The target is the acyl-CoA thioester hydrolase YbgC from Planctomycetota.

Target sequence: MSTEHFPQNVTVDSNTTQIVPRYVETDQGGVVHHTVYPIYFEVGRTELLRDNGLAYSELEKAGVFFVVSDMTVKYRRPAFYDEKLLLITTCTKTTNARVEHHYELKRAETGVTLAEGTTTLACIDKQGKVCRMPEFMFPED

Starting minibinder sequence: DDYDEKSNAELLLGAFGEAWKNGFSRKKRRDFMDEVRPVIALFARGEISRSEAERLVAELFERFKAQ

All structures and binding effects described here were computed rather than measured, and may be mistaken.

## Candidate 1

Four binder residues changed: Leu13 to Ile, Phe16 to Ser, Trp20 to Ile and Arg37 to Leu. The first three, on helix 1, had together covered target Asn52, Gly53, Leu54, Leu59 and Phe136. Arg37, on helix 2, had hydrogen-bonded to the target's Gly53 backbone and formed a salt bridge with its Glu58.

With these swaps applied, predicted binding was greatly reduced, and the starting design remained the parent sequence. No reliable complex emerged. Losing hydrophobic bulk and a charged anchor together was probably too much.

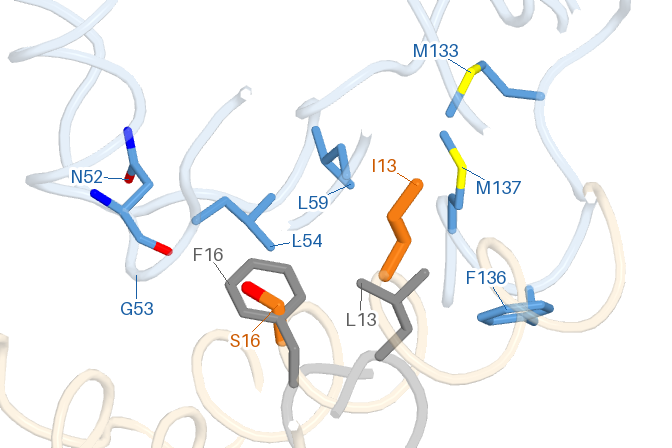
Leu13 to Ile and Phe16 to Ser, with old side chains gray, new ones orange and target residues, including Leu54, Leu59 and Phe136, blue. Each close-up shows one of several predicted models, with close polar atoms joined by dashes; the text follows the consensus of the predictions, so the two can differ.

## Candidate 2

The swap was Met33 to Arg, on binder helix 2, where methionine had rested against target Gly53. This variant was predicted to engage the target less strongly than the parent sequence did, and was dropped. Its placement was uncertain, but a charged group may fit poorly so close to the target's backbone.

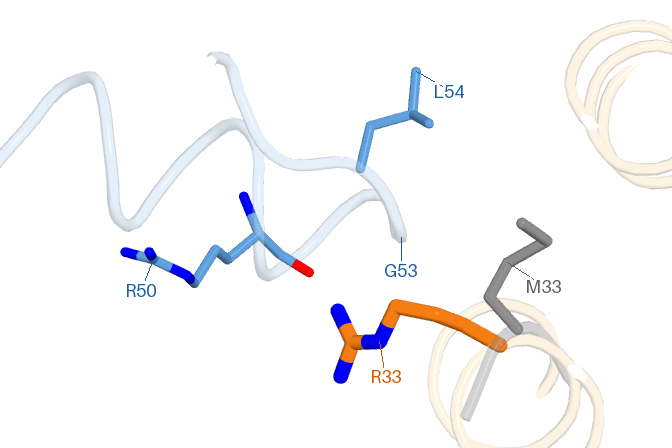
Met33 to Arg, overlaid on the parent's pose, beside target Arg50, Gly53 and Leu54.

## Candidate 3

This candidate combined Glu5 to Ile, Arg29 to Ala and Arg37 to Tyr. Binder Glu5 had only grazed target Lys61, whereas Arg29 had hydrogen-bonded to target Asn52, and Arg37 had held target Gly53 and Glu58.

The computed effect on binding was strongly unfavorable, and the swaps were discarded. The binder could not be placed reliably. Removing both arginines' polar bonds seemed the likeliest cause, though no swap was isolated.

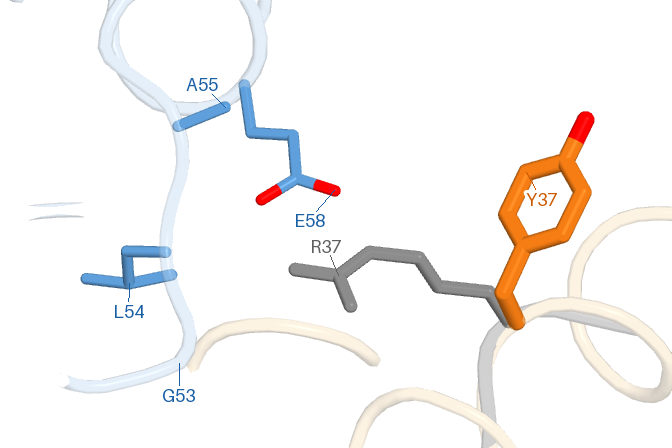
Arg37 to Tyr, overlaid on the parent's pose, near target Gly53 and Glu58.

## Candidate 4

Here the swap was Phe16 to Tyr, on binder helix 1, where the ring had lain against target Asn52, Gly53, Leu54 and Phe136. Predicted binding improved greatly, and this became the parent sequence.

Tyrosine kept those contacts and added a hydrogen bond to the target's Asn52 backbone. Binder Ala9, Leu13 and Trp20 also gained contacts with target Lys61, Ala62 and Glu135, respectively. The site probably suited tyrosine because it offered a hydrophobic surface for the ring beside a backbone partner for the hydroxyl.

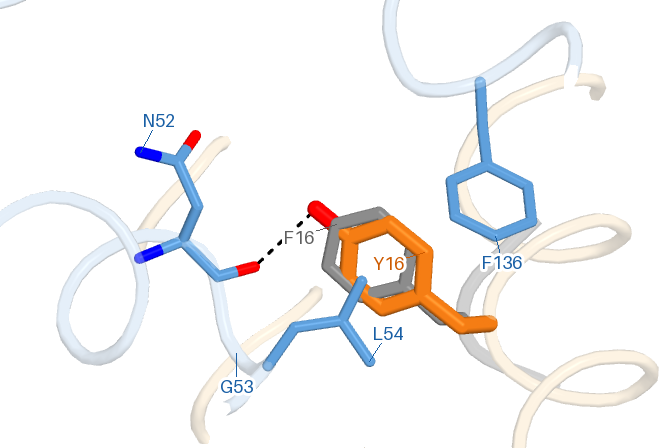
Phe16 to Tyr among target Asn52, Gly53, Leu54 and Phe136.

## Candidate 5

Met33 to Arg, at the binder position originally touching target Gly53, was tried again with Tyr16 present. The predicted result was a large loss, and methionine stayed. No dependable binding mode was found, suggesting that Tyr16 could not offset the cost of arginine's charge or length here.

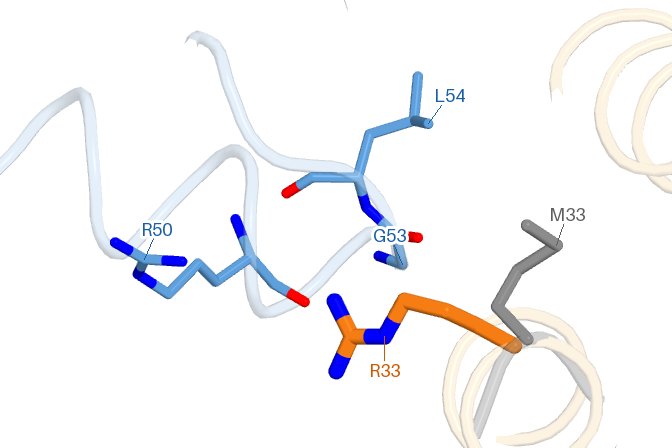
Met33 to Arg, superimposed on the parent's pose, with target Arg50, Gly53 and Leu54.

## Candidate 6

Arg30 to Leu replaced a binder helix 2 residue that had touched target Asp51 and Gly53 and formed a salt bridge with the aspartate. With this swap applied, binding was expected to be reduced, so the parent sequence stood.

Leucine touched only target Gly53. Nearby, binder Arg26 exchanged its bonds to target Asp13 and Ser14 for contacts with Val10, Val12 and the Asp51 backbone. In this background, the new contacts apparently did not repay the lost salt bridges.

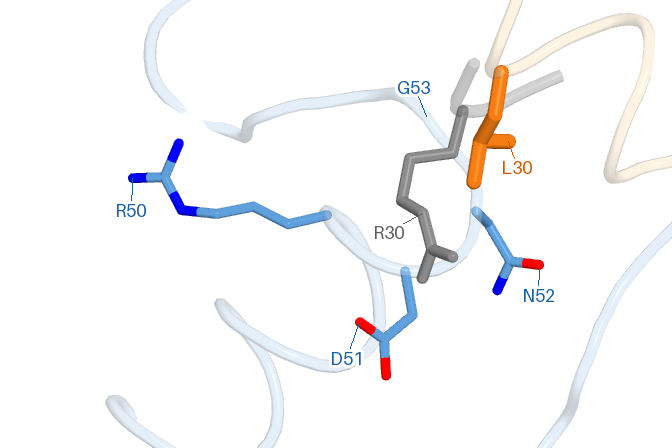
Arg30 to Leu beside target Asp51, Asn52 and Gly53.

## Candidate 7

Binder helix 1 received Ala9 to Gly, Leu12 to Gln and Leu13 to Phe. On the target, the alanine had touched Lys61 and Ala62, the first leucine Glu58, and the second Leu59, Ala62 and Phe136.

In the prediction, this variant engaged the target far less strongly than the parent sequence did, and it was set aside. Its contacts could not be established. Glycine may have loosened the helix, while the other swaps could have spoiled its fit.

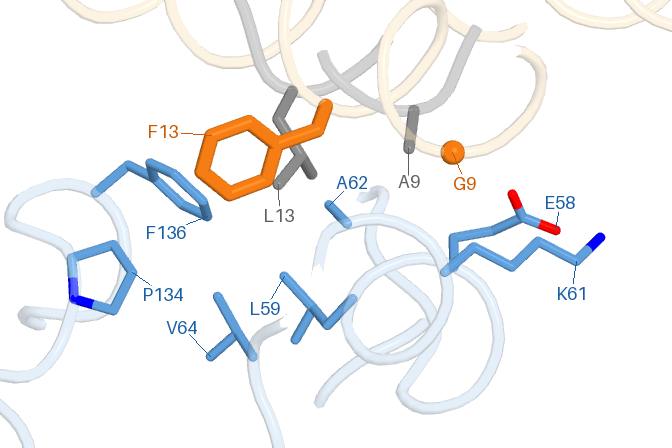
Leu13 to Phe and Ala9 to Gly near target Leu59, Lys61, Ala62 and Phe136.

## Candidate 8

Phe43 to Gln altered a binder helix 2 residue that had made no lasting contact with the target. The computed effect on binding was essentially null, and the swap was not kept. Glutamine also stayed clear of the interface. Binder Leu13 picked up target Leu54, and binder Arg26 a salt bridge to target Asp51, without evident benefit.

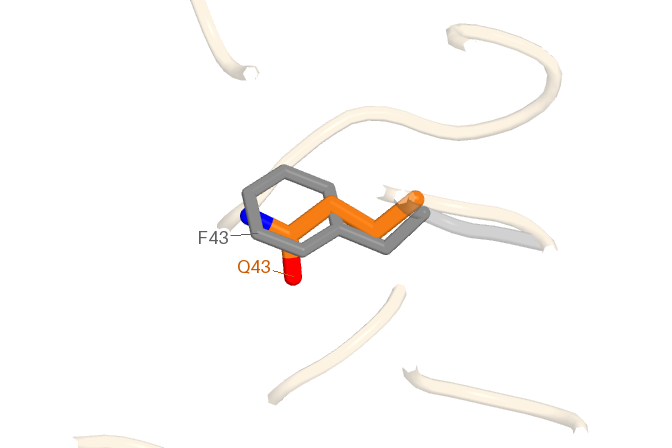
Phe43 to Gln, with no target residue close enough to show.

## Candidate 9

The binder swaps were Asn8 to Ala, Glu10 to Leu, Trp20 to Leu and Arg55 to Ala. Only Trp20 had consistently touched the target, at Glu135 and Phe136. Modelled binding improved, and all four entered the parent sequence.

Leu20 lay between target Phe6 and Phe136, while binder Leu10 and Lys6 reached target Ala62. Neither new alanine made steady contact, and binder Arg26 lost its bonds to target Asp13 and Ser14. Broader hydrophobic coverage by the leucines was a plausible explanation, but the credit belonged to the set.

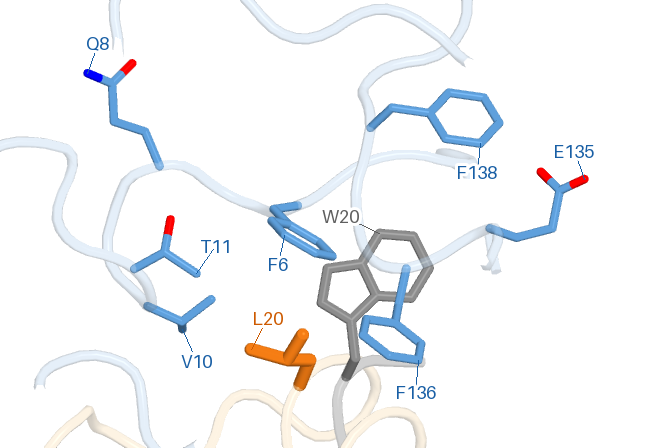
Trp20 to Leu near target Phe6, Glu135 and Phe136.

## Candidate 10

Leu12 to Tyr changed the binder helix 1 residue that had leaned on target Glu58. The prediction for this swap was a large loss of binding, so leucine was retained. No trustworthy complex was obtained, though the longer, rigid ring may have lacked room against the target's helix.

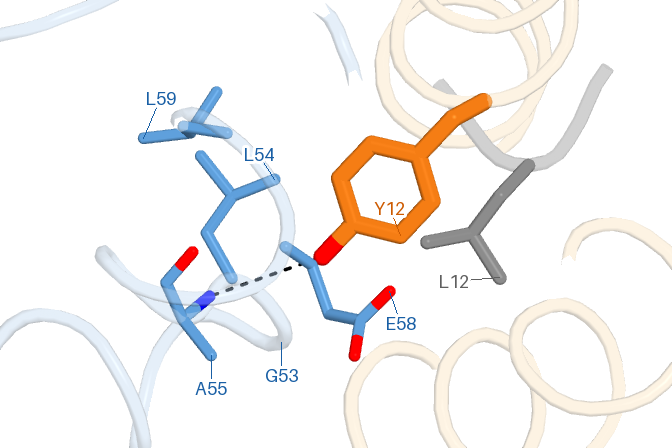
Leu12 to Tyr beside target Leu54, Ala55 and Glu58.

## Candidate 11

This candidate carried Leu13 to Ala, Leu20 to Phe and Met33 to Tyr. Binder Leu13 had nestled among target Leu54, Leu59, Ala62 and Phe136, Leu20 had met target Phe6 and Phe136, and Met33 had just brushed target Gly53.

With these swaps applied, computed binding was sharply reduced, and none was kept. The binding geometry was unresolved. Alanine probably left a hydrophobic hollow unfilled, although either new ring could also have interfered.

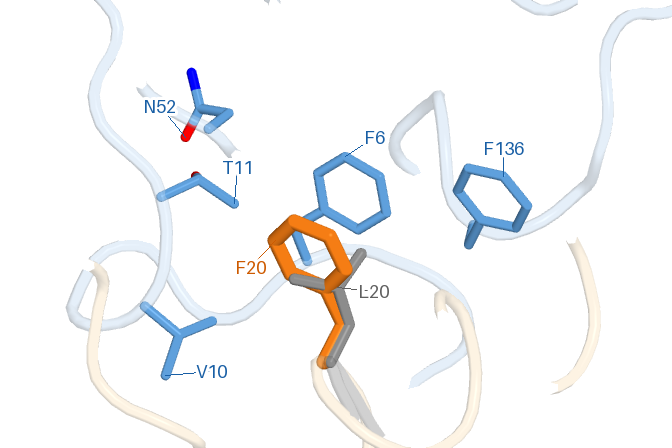
Leu20 to Phe, overlaid on the parent's pose, near target Phe6, Val10 and Phe136.

## Candidate 12

The binder took Ala9 to Val, Tyr16 to His, Gly17 to Tyr and Arg30 to Asn. In that order, the old residues had met the target at Lys61 and Ala62, at the patch around Asn52, lightly at Phe136, and at Asp51.

This variant was predicted to engage the target far more weakly than the parent sequence, and was rejected. It had no convincing placement. Larger residues at positions 9 and 17 may have crowded the interface, and histidine may have been a poor substitute for tyrosine.

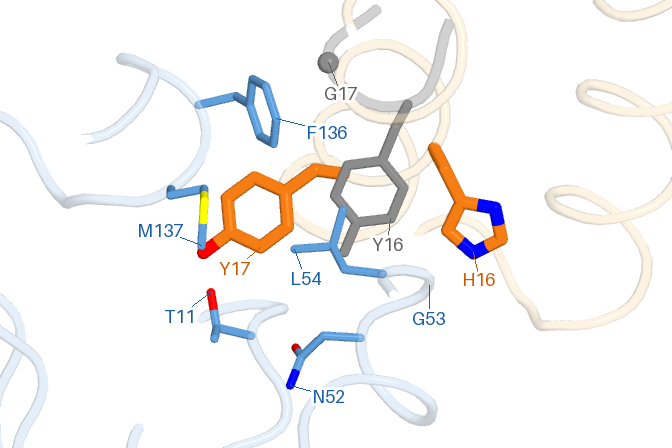
Tyr16 to His and Gly17 to Tyr near target Asn52, Leu54 and Phe136.

## Candidate 13

Lys6 to Gln, Ala9 to Gln and Arg37 to His came together. Binder Lys6 and Ala9 had shared target Ala62, with the alanine also touching target Lys61, while Arg37 had bonded to target Gly53 and Glu58.

The predicted effect on binding was highly unfavorable, leaving the parent sequence unchanged. The new contacts were uncertain. Histidine, shorter and mostly neutral, probably could not reproduce arginine's bonds, and glutamine may have been too large at position 9.

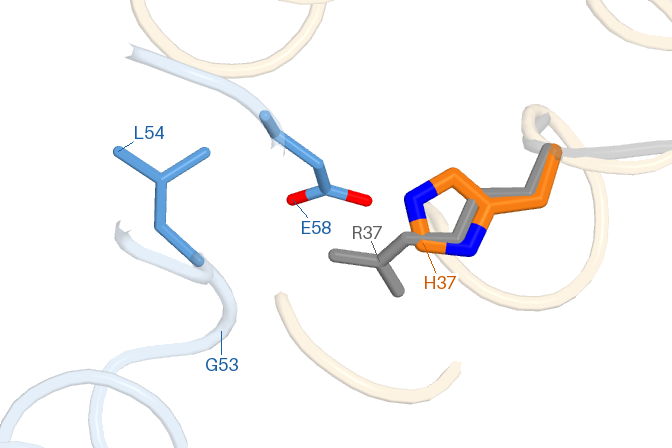
Arg37 to His, superimposed on the parent's pose, with target Gly53, Leu54 and Glu58.

## Candidate 14

The sole swap was Tyr16 to Gln. The binder's tyrosine had hydrogen-bonded to the target's Asn52 backbone and covered its Gly53, Leu54 and Phe136. Predicted binding worsened greatly, and tyrosine stayed.

No reliable bound structure resulted. Glutamine can form hydrogen bonds but has no ring, which suggested that the aromatic surface was central to this position's role.

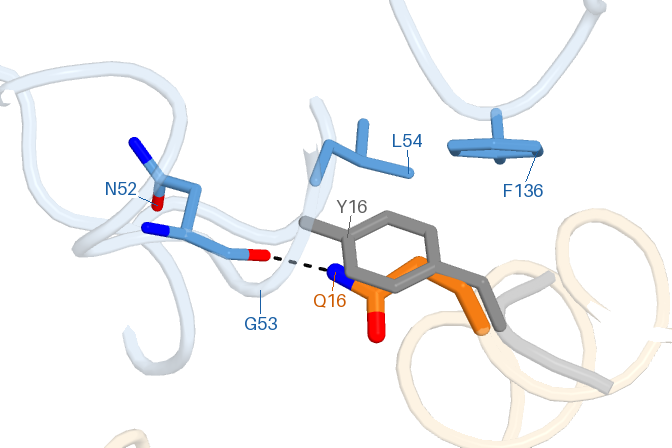
Tyr16 to Gln among target Asn52, Gly53, Leu54 and Phe136.

## Candidate 15

Binder helix 2 received Lys27 to Arg, Arg30 to Leu and Asp31 to Glu. Only Arg30 had steadily touched the target, at Asp51. The computed result was a gain in binding, and all three swaps were carried forward.

Leu30 met target Asn52 and Gly53, binder Arg26 gained a hydrogen bond to the target's Asp51 backbone, and the other new residues made no lasting contact. Arg30 to Leu alone had been unfavorable in candidate 6. It may have cost less here because Arg26 had already lost its bonds to target Asp13 and Ser14, or the accompanying swaps may have helped.

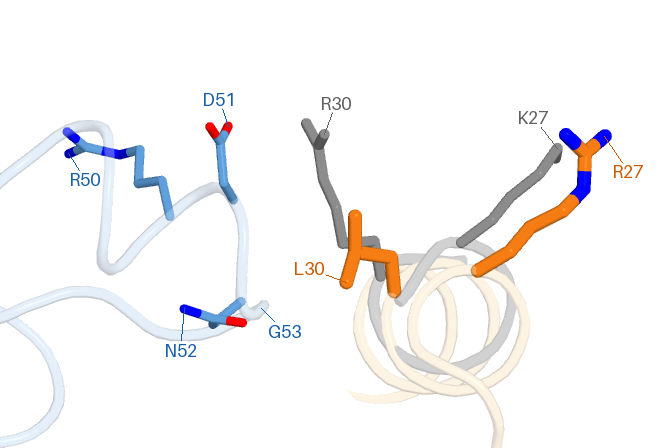
Arg30 to Leu and Lys27 to Arg, with target Asp51, Asn52 and Gly53.

## Candidate 16

Phe43 to Gln returned, at a binder position still without steady target contact. With this swap applied, predicted binding was enhanced, and it joined the parent sequence.

Glutamine likewise stayed off the target, and the only added contact was between binder Arg26 and target Val10. The contacts did not explain why a previously neutral swap now helped.

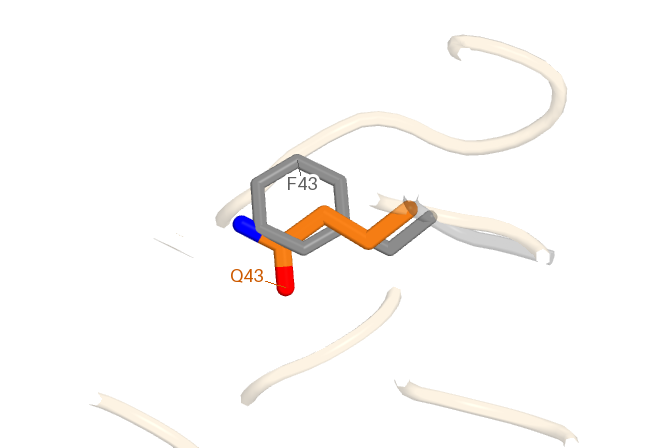
Phe43 to Gln, with no target residue near enough to be drawn.

## Candidate 17

Arg29 to Leu replaced a binder helix 2 side chain that had hydrogen-bonded to the backbones of target Val10 and Asn52. The variant was modelled as engaging the target less strongly than the parent sequence did, and was not adopted.

Leucine touched target Val10 but made neither bond, and binder Arg26 lost its backbone hydrogen bond with target Asn9. Arginine probably tied together two target segments in a way a nonpolar side chain could not.

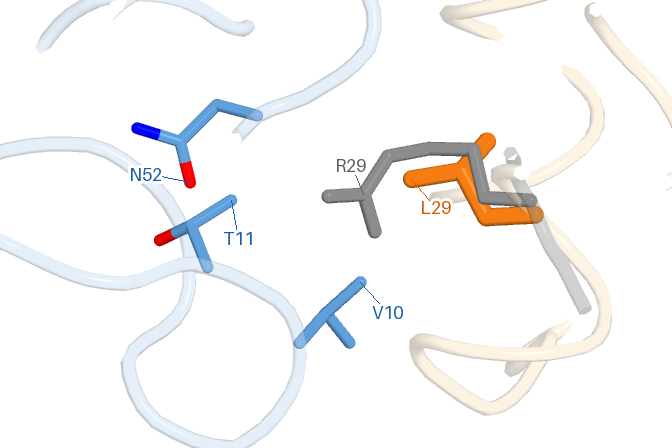
Arg29 to Leu near target Val10, Thr11 and Asn52.

## Candidate 18

Leu13 to Phe was tried alone, where the binder's leucine had sat among target Leu54, Leu59, Ala62 and Phe136. The computed effect on binding was strongly unfavorable, and leucine was kept.

Phenylalanine retained those neighbors and added target Glu58, but binder Tyr16 no longer lay against target Asn52, nor binder Arg26 against target Val10. The larger ring may have wedged the surfaces apart, so touching more residues need not have meant a better fit.

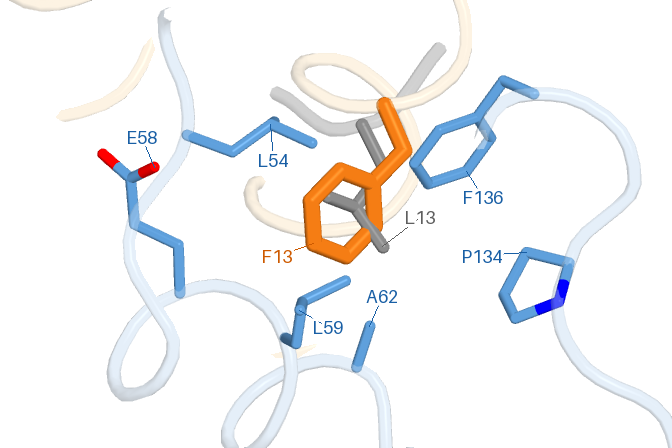
Leu13 to Phe among target Leu54, Glu58, Leu59, Ala62 and Phe136.

## The resulting design

Candidate 16 was the best overall, with a confidently modelled interface and far better predicted binding than the starting design. It carried Asn8 to Ala, Glu10 to Leu, Phe16 to Tyr, Trp20 to Leu, Lys27 to Arg, Arg30 to Leu, Asp31 to Glu, Phe43 to Gln and Arg55 to Ala.

Final sequence: DDYDEKSAALLLLGAYGEALKNGFSRRKRLEFMDEVRPVIALQARGEISRSEAEALVAELFERFKAQ

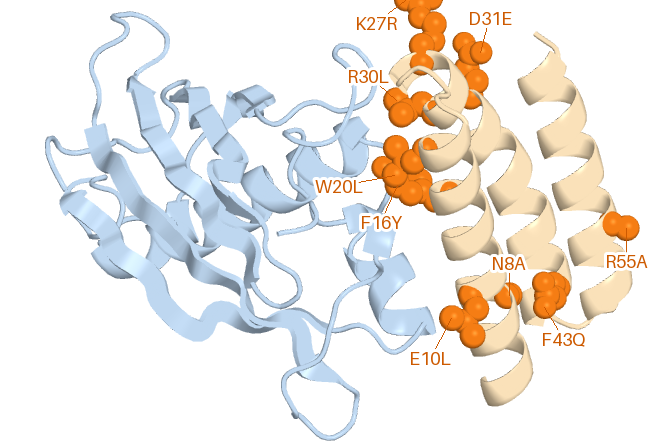
The whole final complex, with the target pale blue, the binder pale orange and side chains that differ from the start as orange spheres.

## What the predictions favored

On binder helix 1, the predictions favored a closely fitted hydrophobic face. Tyr16 had the clearest support, laying a ring against target Leu54 and Phe136 while hydrogen-bonding to the target's Asn52 backbone. Leucine was preferred to the aromatic residues tried at binder positions 12 and 13. A small Ala9 and a Leu10 beside target Ala62, and Leu20 between target Phe6 and Phe136, were supported only by combined swaps.

On helix 2, the favored design used arginines to reach the target's backbone: Arg26 at Asp51, Arg29 at Val10 and Asn52, and Arg37 at Gly53, with a salt bridge to target Glu58. Of these, only Arg29 was tested alone. The value of binder Leu30 and Gln43 depended on the surrounding sequence, so both would merit retesting in a new background.

The predictions argued against enlarging binder Leu12 or Leu13 to those rings, removing the ring at position 16, placing arginine at position 33, or giving up Arg29. Every combination that replaced Arg37 was also predicted to bind far worse.